Fitting a nanobody to an acidic sheet on a DUF3757 protein

An exposed sheet studded with carboxylates is an awkward thing to bind. Its charges are comfortable in water, and a partner that covers them must make up for the water it displaces. That is the problem on this DUF3757 domain-containing protein from Pseudomonas.

The target: MQNRLATSLAVLTLALAGQAWAETPVLTATCPRAGDINQHPGSEGYTYDAKGPGGSQWTGENPETGIEYKVAFVSASYKASTQAVICDYEGDGDAGIRLTLKAVQDWKPSQDTDWKDGFCKSGETSRCGFSYSALITTQ

The starting nanobody: DVQLQESGGGLVQAGGSLRLSCAASGSFSDFLGPGWWRQAPGKEREFVARISGAGDTYLADSVKGRFTISIDSAENTLALQMNRLKPEDTAVYYCFARTFRRYWGQGTQVTVSS

The predicted pose of the binder on its target:
Amino acid sequence: MQNRLATSLAVLTLALAGQAWAETPVLTATCPRAGDINQHPGSEGYTYDAKGPGGSQWTGENPETGIEYKVAFVSASYKASTQAVICDYEGDGDAGIRLTLKAVQDWKPSQDTDWKDGFCKSGETSRCGFSYSALITTQ
Amino acid sequence: DVQLQESGGGLVQAGGSLRLSCAASGSFSDFLGPGWWRQAPGKEREFVARISGAGDTYLADSVKGRFTISIDSAENTLALQMNRLKPEDTAVYYCFARTFRRYWGQGTQVTVSS
């Protein structure tokens, strides 16, 4: 009966402990598509909303009368002074909608977009994507 | 609120040129669809030209090839260059812009004599 002697084998284990990359989460968003904008009658004119990121809302007003706007996306802008993203939509004649998302922290243009100096001029919302860290009113 | 003020209207002979300007209390780069409309006596106000938020220019068919619209960012003015004017171009011309609401200037008279 032969007993096997266990030879010591130096096992080099590279413990790739998942590198906890301590970064602020990067969230992304675009302006709403024109077809996703909801119009509501208000006490003066209309109000507008659309679903925003993380349960937020894009909001806008038109205190003037209008029945139904047939509009298309035309541009986005970021206003650092108010930490707001603005989405603009135009139609025929004087038709137009402006939506705002406020309290956008650490706004940055997404890669491979049409953003230039806080303005994004495109007919496609996907060309005007952005990243942010949070939606927080700092008071 | 936005305040718009037109200038550059007047009397001109057919075939002549005029340049309209519109000054604003806010930046034209912040407006949605800045442009020009006109109203002749007894007619509805009609579209002439606008600059879209995407930067494209749009002109009514009746003025294509004769009128040019532009924004002078340094002066913060919206301009309408009107060439080869016709008597049919006689109207009050209104500057238009939008933010949350529509804003109109008071208008400037353009009269084209035959």

Numbering runs sequentially along each chain, not by an antibody scheme. Every structure and outcome here is computed, and none is measured. All mutations are in the binder, and each mutant is built on and compared with the best so far, the working design.

The first mutant combines p.Gly53Lys and p.Arg98Lys. In CDR2, the Gly53 backbone hydrogen-bonds to target Glu90; in CDR3, Arg98 bonds to target Tyr69 and the backbone of Asp94 and Gly96. The mutant is predicted to perform on par with the working design. It cannot be docked reliably, so its contacts are unknown, and it is set aside.

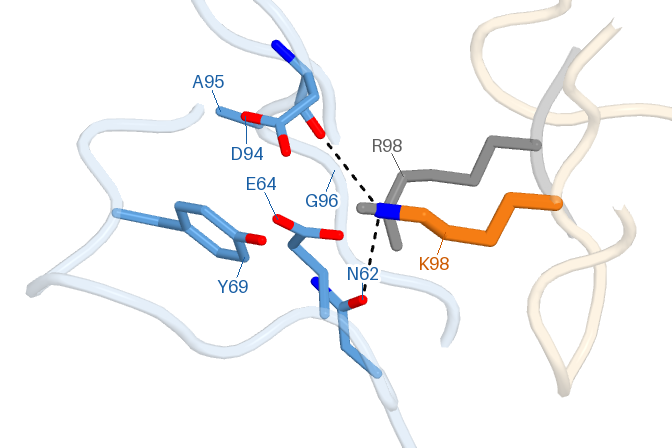
Binder p.Arg98Lys near target Tyr69, Asp94 and Gly96, with the old side chain gray, the new one orange and the target blue. In every panel, a dashed line is a polar contact in that particular model; only those that persist from model to model count as bonds in the text.

Next, p.Pro34Ile changes a CDR1 residue with no lasting target contact, while p.Arg98Tyr replaces that same arginine. Predicted binding improves greatly, and both mutations are kept. Tyr98 lies against target Gly96 and bonds to the Glu61 backbone, while Ile34 makes no steady contact. The whole pose shifts, bringing binder Leu32 onto target Ile97 and Arg98. The new seating may be the benefit, and either mutation could contribute.

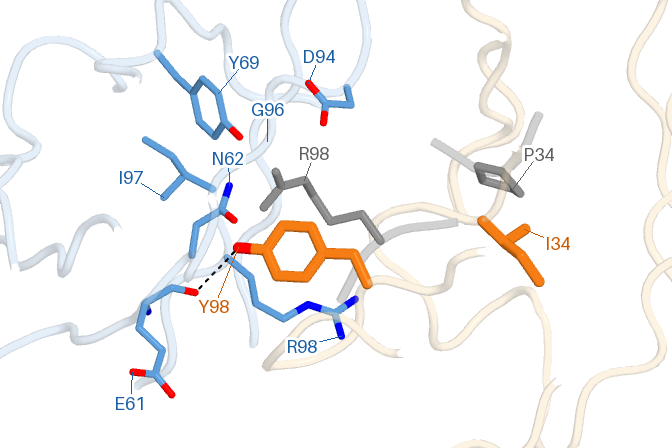
Binder p.Arg98Tyr and p.Pro34Ile, with target Glu61, Tyr69 and Gly96.

In this pose, CDR1's Gly33 has no stable partner, and p.Gly33Leu gives it a side chain. The prediction is a far better binder, which becomes the working design. Leu33 rests against target Asp94, and binder Arg50 and Arg101 gain salt bridges to target Glu90 and Glu61. Leucine probably fills empty space and steadies the loop.

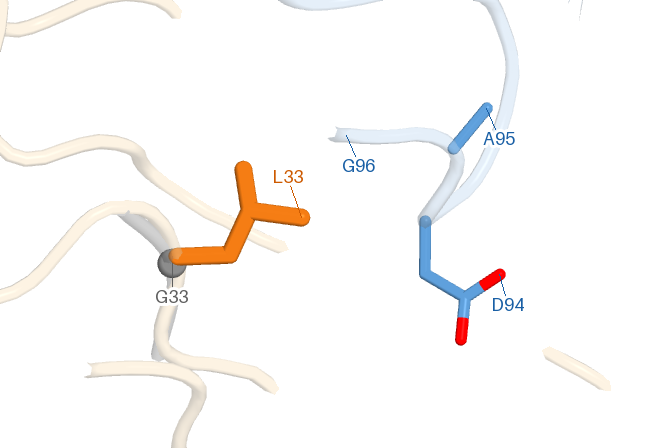
Binder p.Gly33Leu beside target Asp94, Ala95 and Gly96.

Then come p.Arg50Tyr and p.Phe96Tyr. Arg50, in CDR2, pairs with target Glu90 and bonds to the Gly91 and Gly93 backbone; Phe96, in CDR3, leans on target Asp94. The modelled mutant performs far worse, and no dependable pose emerges. Removing a positive charge from this acidic loop is a plausible cause, though the added hydroxyl at 96 may matter too.

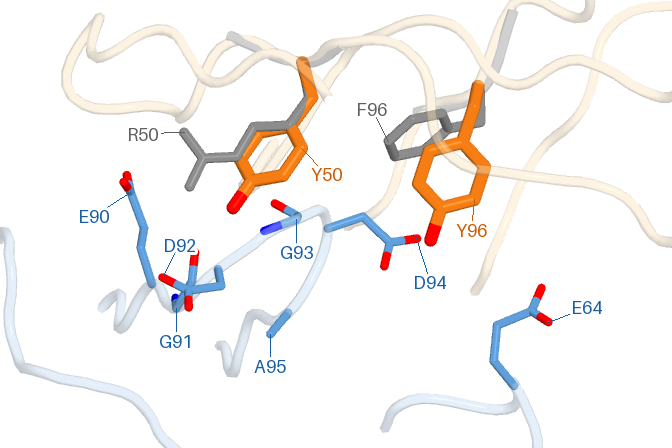
Binder p.Arg50Tyr and p.Phe96Tyr overlaid on the earlier pose, near target Glu90, Gly93 and Asp94.

The pair p.Phe31Tyr and p.Thr99Gln alters two neighbors of target Arg98: Phe31 grazes it, and Thr99 bonds to it through the main chain. Binding is expected to stay about the same. Both contacts survive, probably because neither depends much on the side chain.

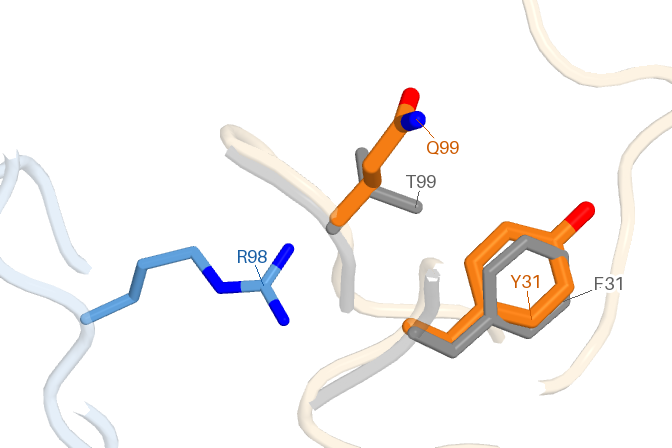
Binder p.Thr99Gln and p.Phe31Tyr around target Arg98.

With p.Leu33Thr and p.Tyr98Gln, the binder swaps the leucine on target Asp94 and the tyrosine spanning target Glu61, Asn62 and Gly96. The result is a much worse predicted binder. Thr33 loses steady contact, and Gln98 only brushes Asn62 and Gly96. Lost packing seems responsible, though this pair cannot show which loss matters more.

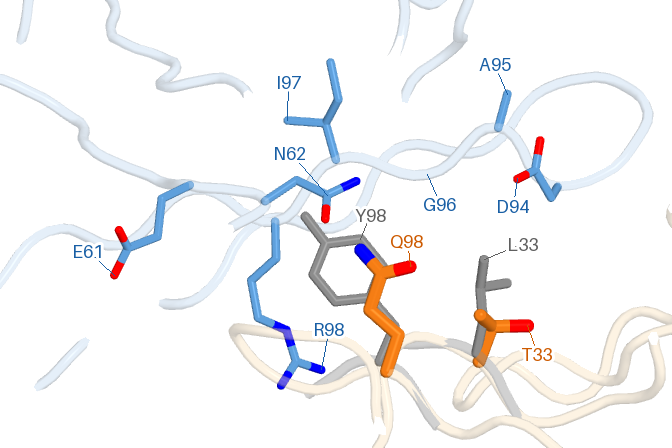
Binder p.Tyr98Gln and p.Leu33Thr, with target Asn62, Asp94 and Gly96.

Now p.Leu32Ala trims a side chain touching target Asp88, Gly96, Ile97 and Arg98, while p.Asp56Gly removes a CDR2 carboxylate that pairs with target Lys121 but sits near Glu90. Predicted performance matches the working design. Both small residues make only faint contact. Relief of charge repulsion and new contacts by binder Ala54 and Tyr98 may offset the losses.

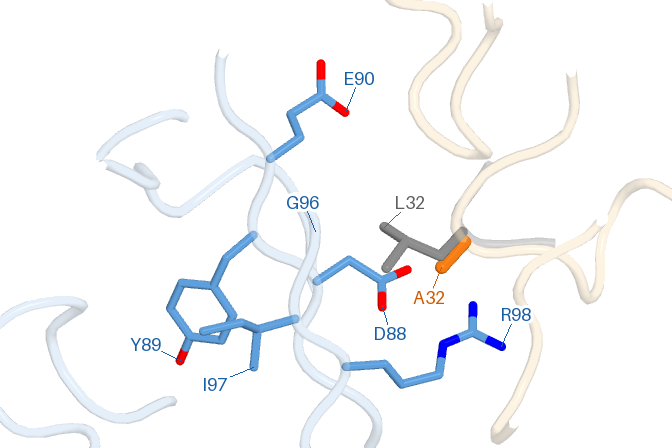
Binder p.Leu32Ala facing target Asp88, Gly96, Ile97 and Arg98.

In CDR3, p.Tyr98His changes the ring over target Asn62 and Gly96, and p.Arg101Tyr removes the salt bridge to target Glu61. Modelled binding holds level. His98 still meets Asn62, and Tyr101 lies against target Glu61 and Pro63, so new packing may substitute for the charge pair.

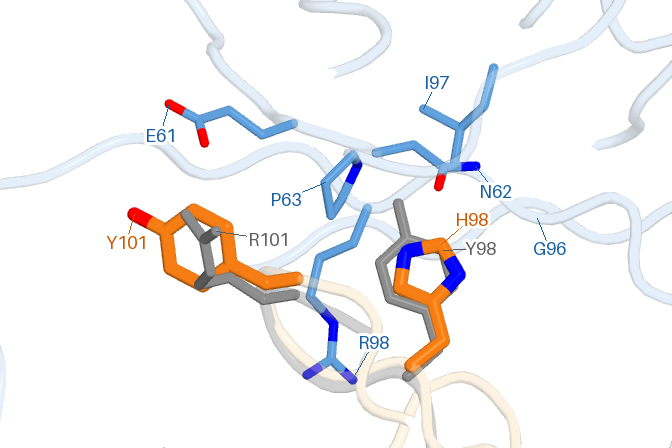
Binder p.Tyr98His and p.Arg101Tyr beside target Glu61, Asn62 and Pro63.

Neither residue changed by p.Phe28Ile and p.Gly53Ile, in CDR1 and CDR2, holds a steady contact at this point. The prediction is a better binder, and both mutations carry forward. Ile53 settles against target Asp88 and Phe119, and neighboring binder Ala54 meets target Val74. Covering this partly nonpolar patch is the likeliest reason, though Ile28, still making no contact, could help indirectly.

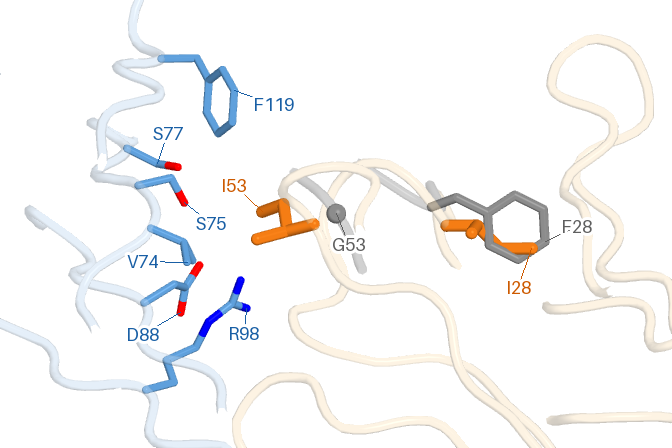
Binder p.Gly53Ile and p.Phe28Ile, with target Val74, Asp88 and Phe119.

On its own, p.Arg50Lys keeps the positive charge on the residue that grips target Glu90, Gly91 and Gly93. The mutant is predicted to perform far worse. Lysine keeps the backbone bonds but loses the Glu90 salt bridge, and binder Tyr58 leaves target Asp92 and Gly93. Arginine's broad guanidinium group probably organizes this loop in a way a single amine cannot.

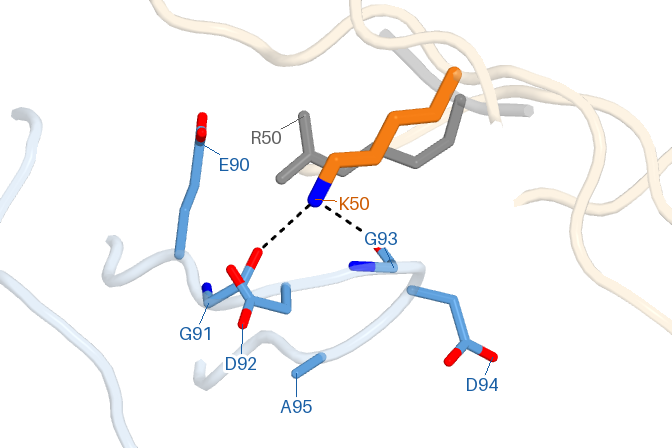
Binder p.Arg50Lys at the target loop from Glu90 to Ala95.

Next, p.Phe31Tyr returns at the edge of target Arg98, alongside p.Ile53Asn at the contact with target Asp88 and Phe119. Computed binding deteriorates. Asn53 hydrogen-bonds to target Ser75 and Asp88 but gives up Phe119. Since Tyr31 appeared harmless earlier, the likely lesson is that these bonds do not repay the lost nonpolar contact.

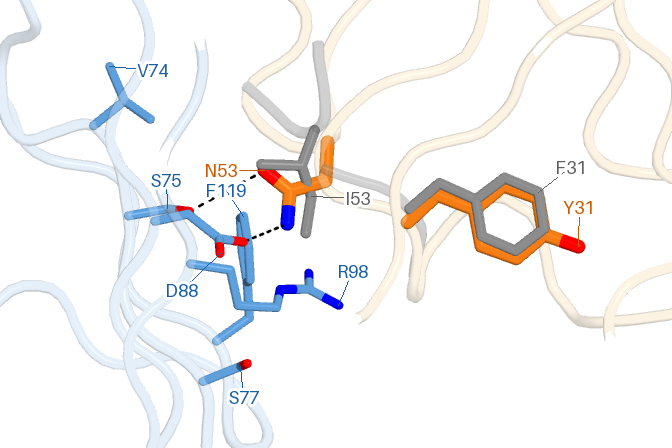
Binder p.Ile53Asn and p.Phe31Tyr, with target Ser75, Asp88, Arg98 and Phe119.

Another mutant joins p.Leu33Thr, at target Asp94, with p.Tyr98Phe. Tyr98 now bonds to the backbone of both target Glu61 and Arg98. This makes a worse predicted binder. Phe98 still covers target Asn62 and Gly96 but lacks those bonds, while Thr33 again falls short of Asp94. Either loss could explain the decline.

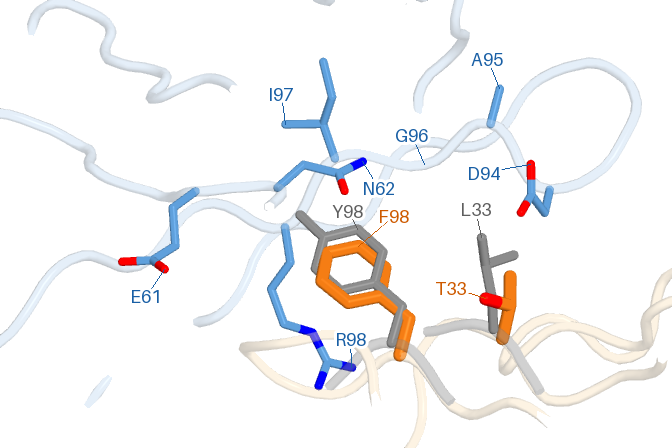
Binder p.Tyr98Phe and p.Leu33Thr near target Glu61, Asn62, Asp94 and Gly96.

The combination of p.Ile53Met and p.Tyr98Ser changes the residues covering target Asp88 and Phe119 on one side, and Asn62 and Gly96 on the other. Modelled performance falls far below the working design. Met53 scarcely reaches Phe119, and Ser98 holds nothing steadily. Thinning both patches at once is probably too costly.

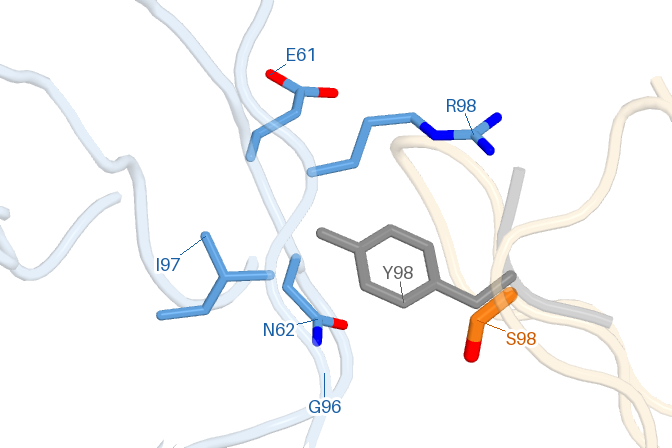
Binder p.Tyr98Ser near target Glu61, Asn62 and Gly96.

With p.Tyr98Ile and p.Arg102Tyr, CDR3 gives up that tyrosine's backbone bonds and a salt bridge to target Asp94. Predicted binding is essentially unchanged. Ile98 makes only light contact, but Tyr102 rests on target Pro63 and Asp94 and hydrogen-bonds to the latter, which may compensate.

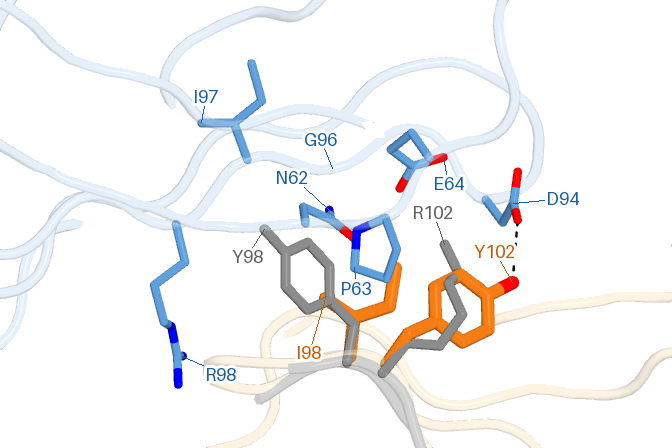
Binder p.Arg102Tyr and p.Tyr98Ile, with target Asn62, Pro63 and Asp94.

Then p.Asp56Asn neutralizes the carboxylate pressed against target Glu90, while p.Tyr98Gln again removes the ring over target Asn62 and Gly96. No real change in binding is predicted. Asn56 hydrogen-bonds to Glu90, and Gln98 to the Gly96 backbone. Easing the repulsion may balance the lost ring. Glutamine's acceptability here also suggests that threonine at 33 contributed to the earlier drop when the two were paired.

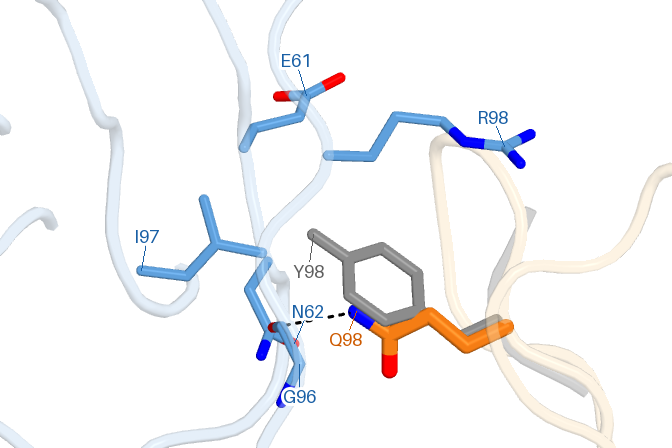
Binder p.Tyr98Gln near target Glu61, Asn62 and Gly96.

In CDR2, p.Ser52Leu replaces a hydrogen bond partner of target Glu90, and p.Ala54Trp enlarges a residue that touches target Val74 and bonds through its backbone to Lys121. The mutant is expected to perform much worse. Leu52 touches Glu90 without bonding, and Trp54 reaches target Ser75, Phe119 and Lys121. Binder Ile53 and Leu33 lose their contacts, suggesting that the bulk pushes useful neighbors away.

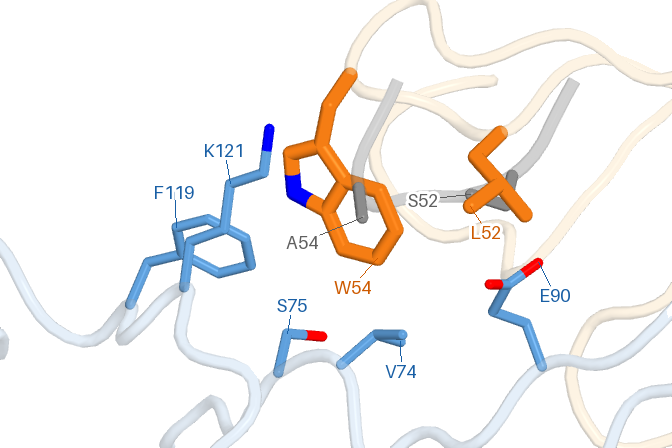
Binder p.Ala54Trp and p.Ser52Leu among target Val74, Glu90, Phe119 and Lys121.

Two earlier mutations meet in p.Arg50Lys and p.Ile53Met, at the contacts with target Glu90 and with Asp88 and Phe119. Predicted binding deteriorates sharply. Met53 keeps only Phe119, and binder Leu33 leaves target Asp94. Lys50 does form the Glu90 salt bridge this time, hinting that charge pairing alone is not enough, although methionine may share the blame.

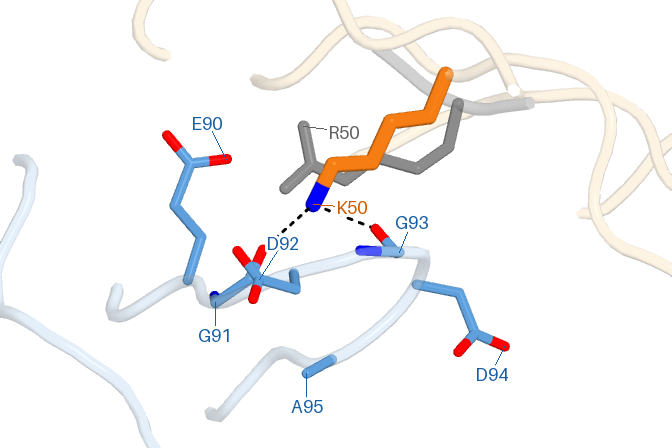
Binder p.Arg50Lys beside target Glu90, Gly91 and Gly93.

The mutations p.Leu33Asn and p.Tyr58Asn replace the leucine on target Asp94 and the CDR2 ring over target Asp92 and Gly93. The prediction is a worse binder. Asn33 bonds to the Asp94 backbone, while Asn58 only skims the loop. A new hydrogen bond apparently does not make up for reduced coverage.

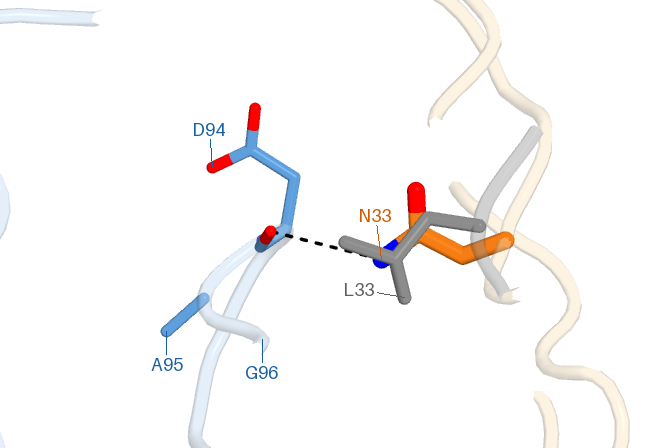
Binder p.Leu33Asn next to target Asp94, Ala95 and Gly96.

The best design overall carries p.Phe28Ile, p.Gly33Leu, p.Pro34Ile, p.Gly53Ile and p.Arg98Tyr. It is predicted to bind far better than the starting nanobody, with a confidently modelled interface.

Its sequence: DVQLQESGGGLVQAGGSLRLSCAASGSISDFLLIGWWRQAPGKEREFVARISIAGDTYLADSVKGRFTISIDSAENTLALQMNRLKPEDTAVYYCFAYTFRRYWGQGTQVTVSS

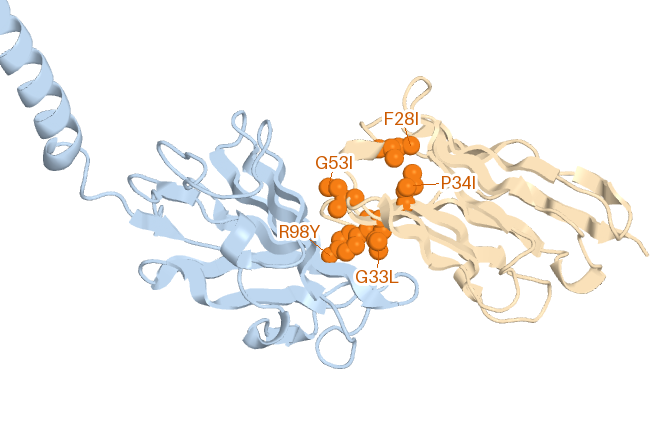
The final complex, with the target pale blue, the binder pale orange and the side chains that differ from the start as orange spheres.

The predictions favor a binder that holds the target's Glu90 to Asp94 loop with both hydrogen bonds and close packing. On the binder, that means arginine at 50 and a small polar serine at 52 for target Glu90, leucine at 33 against Asp94, and an aromatic ring at 58 over Asp92 and Gly93. Beside the loop, they favor isoleucine at 53 on target Asp88 and Phe119, with a small neighbor at 54. Tyrosine suits binder position 98, over target Asn62 and Gly96, though histidine, isoleucine and glutamine each hold level alongside certain other mutations. Binder positions 31, 32, 56, 99, 101 and 102 look more forgiving.

The clearest thing to avoid is replacing binder Arg50, even with lysine. Paired mutations also argue against small polar residues at binder positions 33, 53 and 58, methionine at 53, and added bulk at 52 and 54. Acidic as this site is, the predictions favor one well-placed arginine surrounded by snug, largely nonpolar side chains.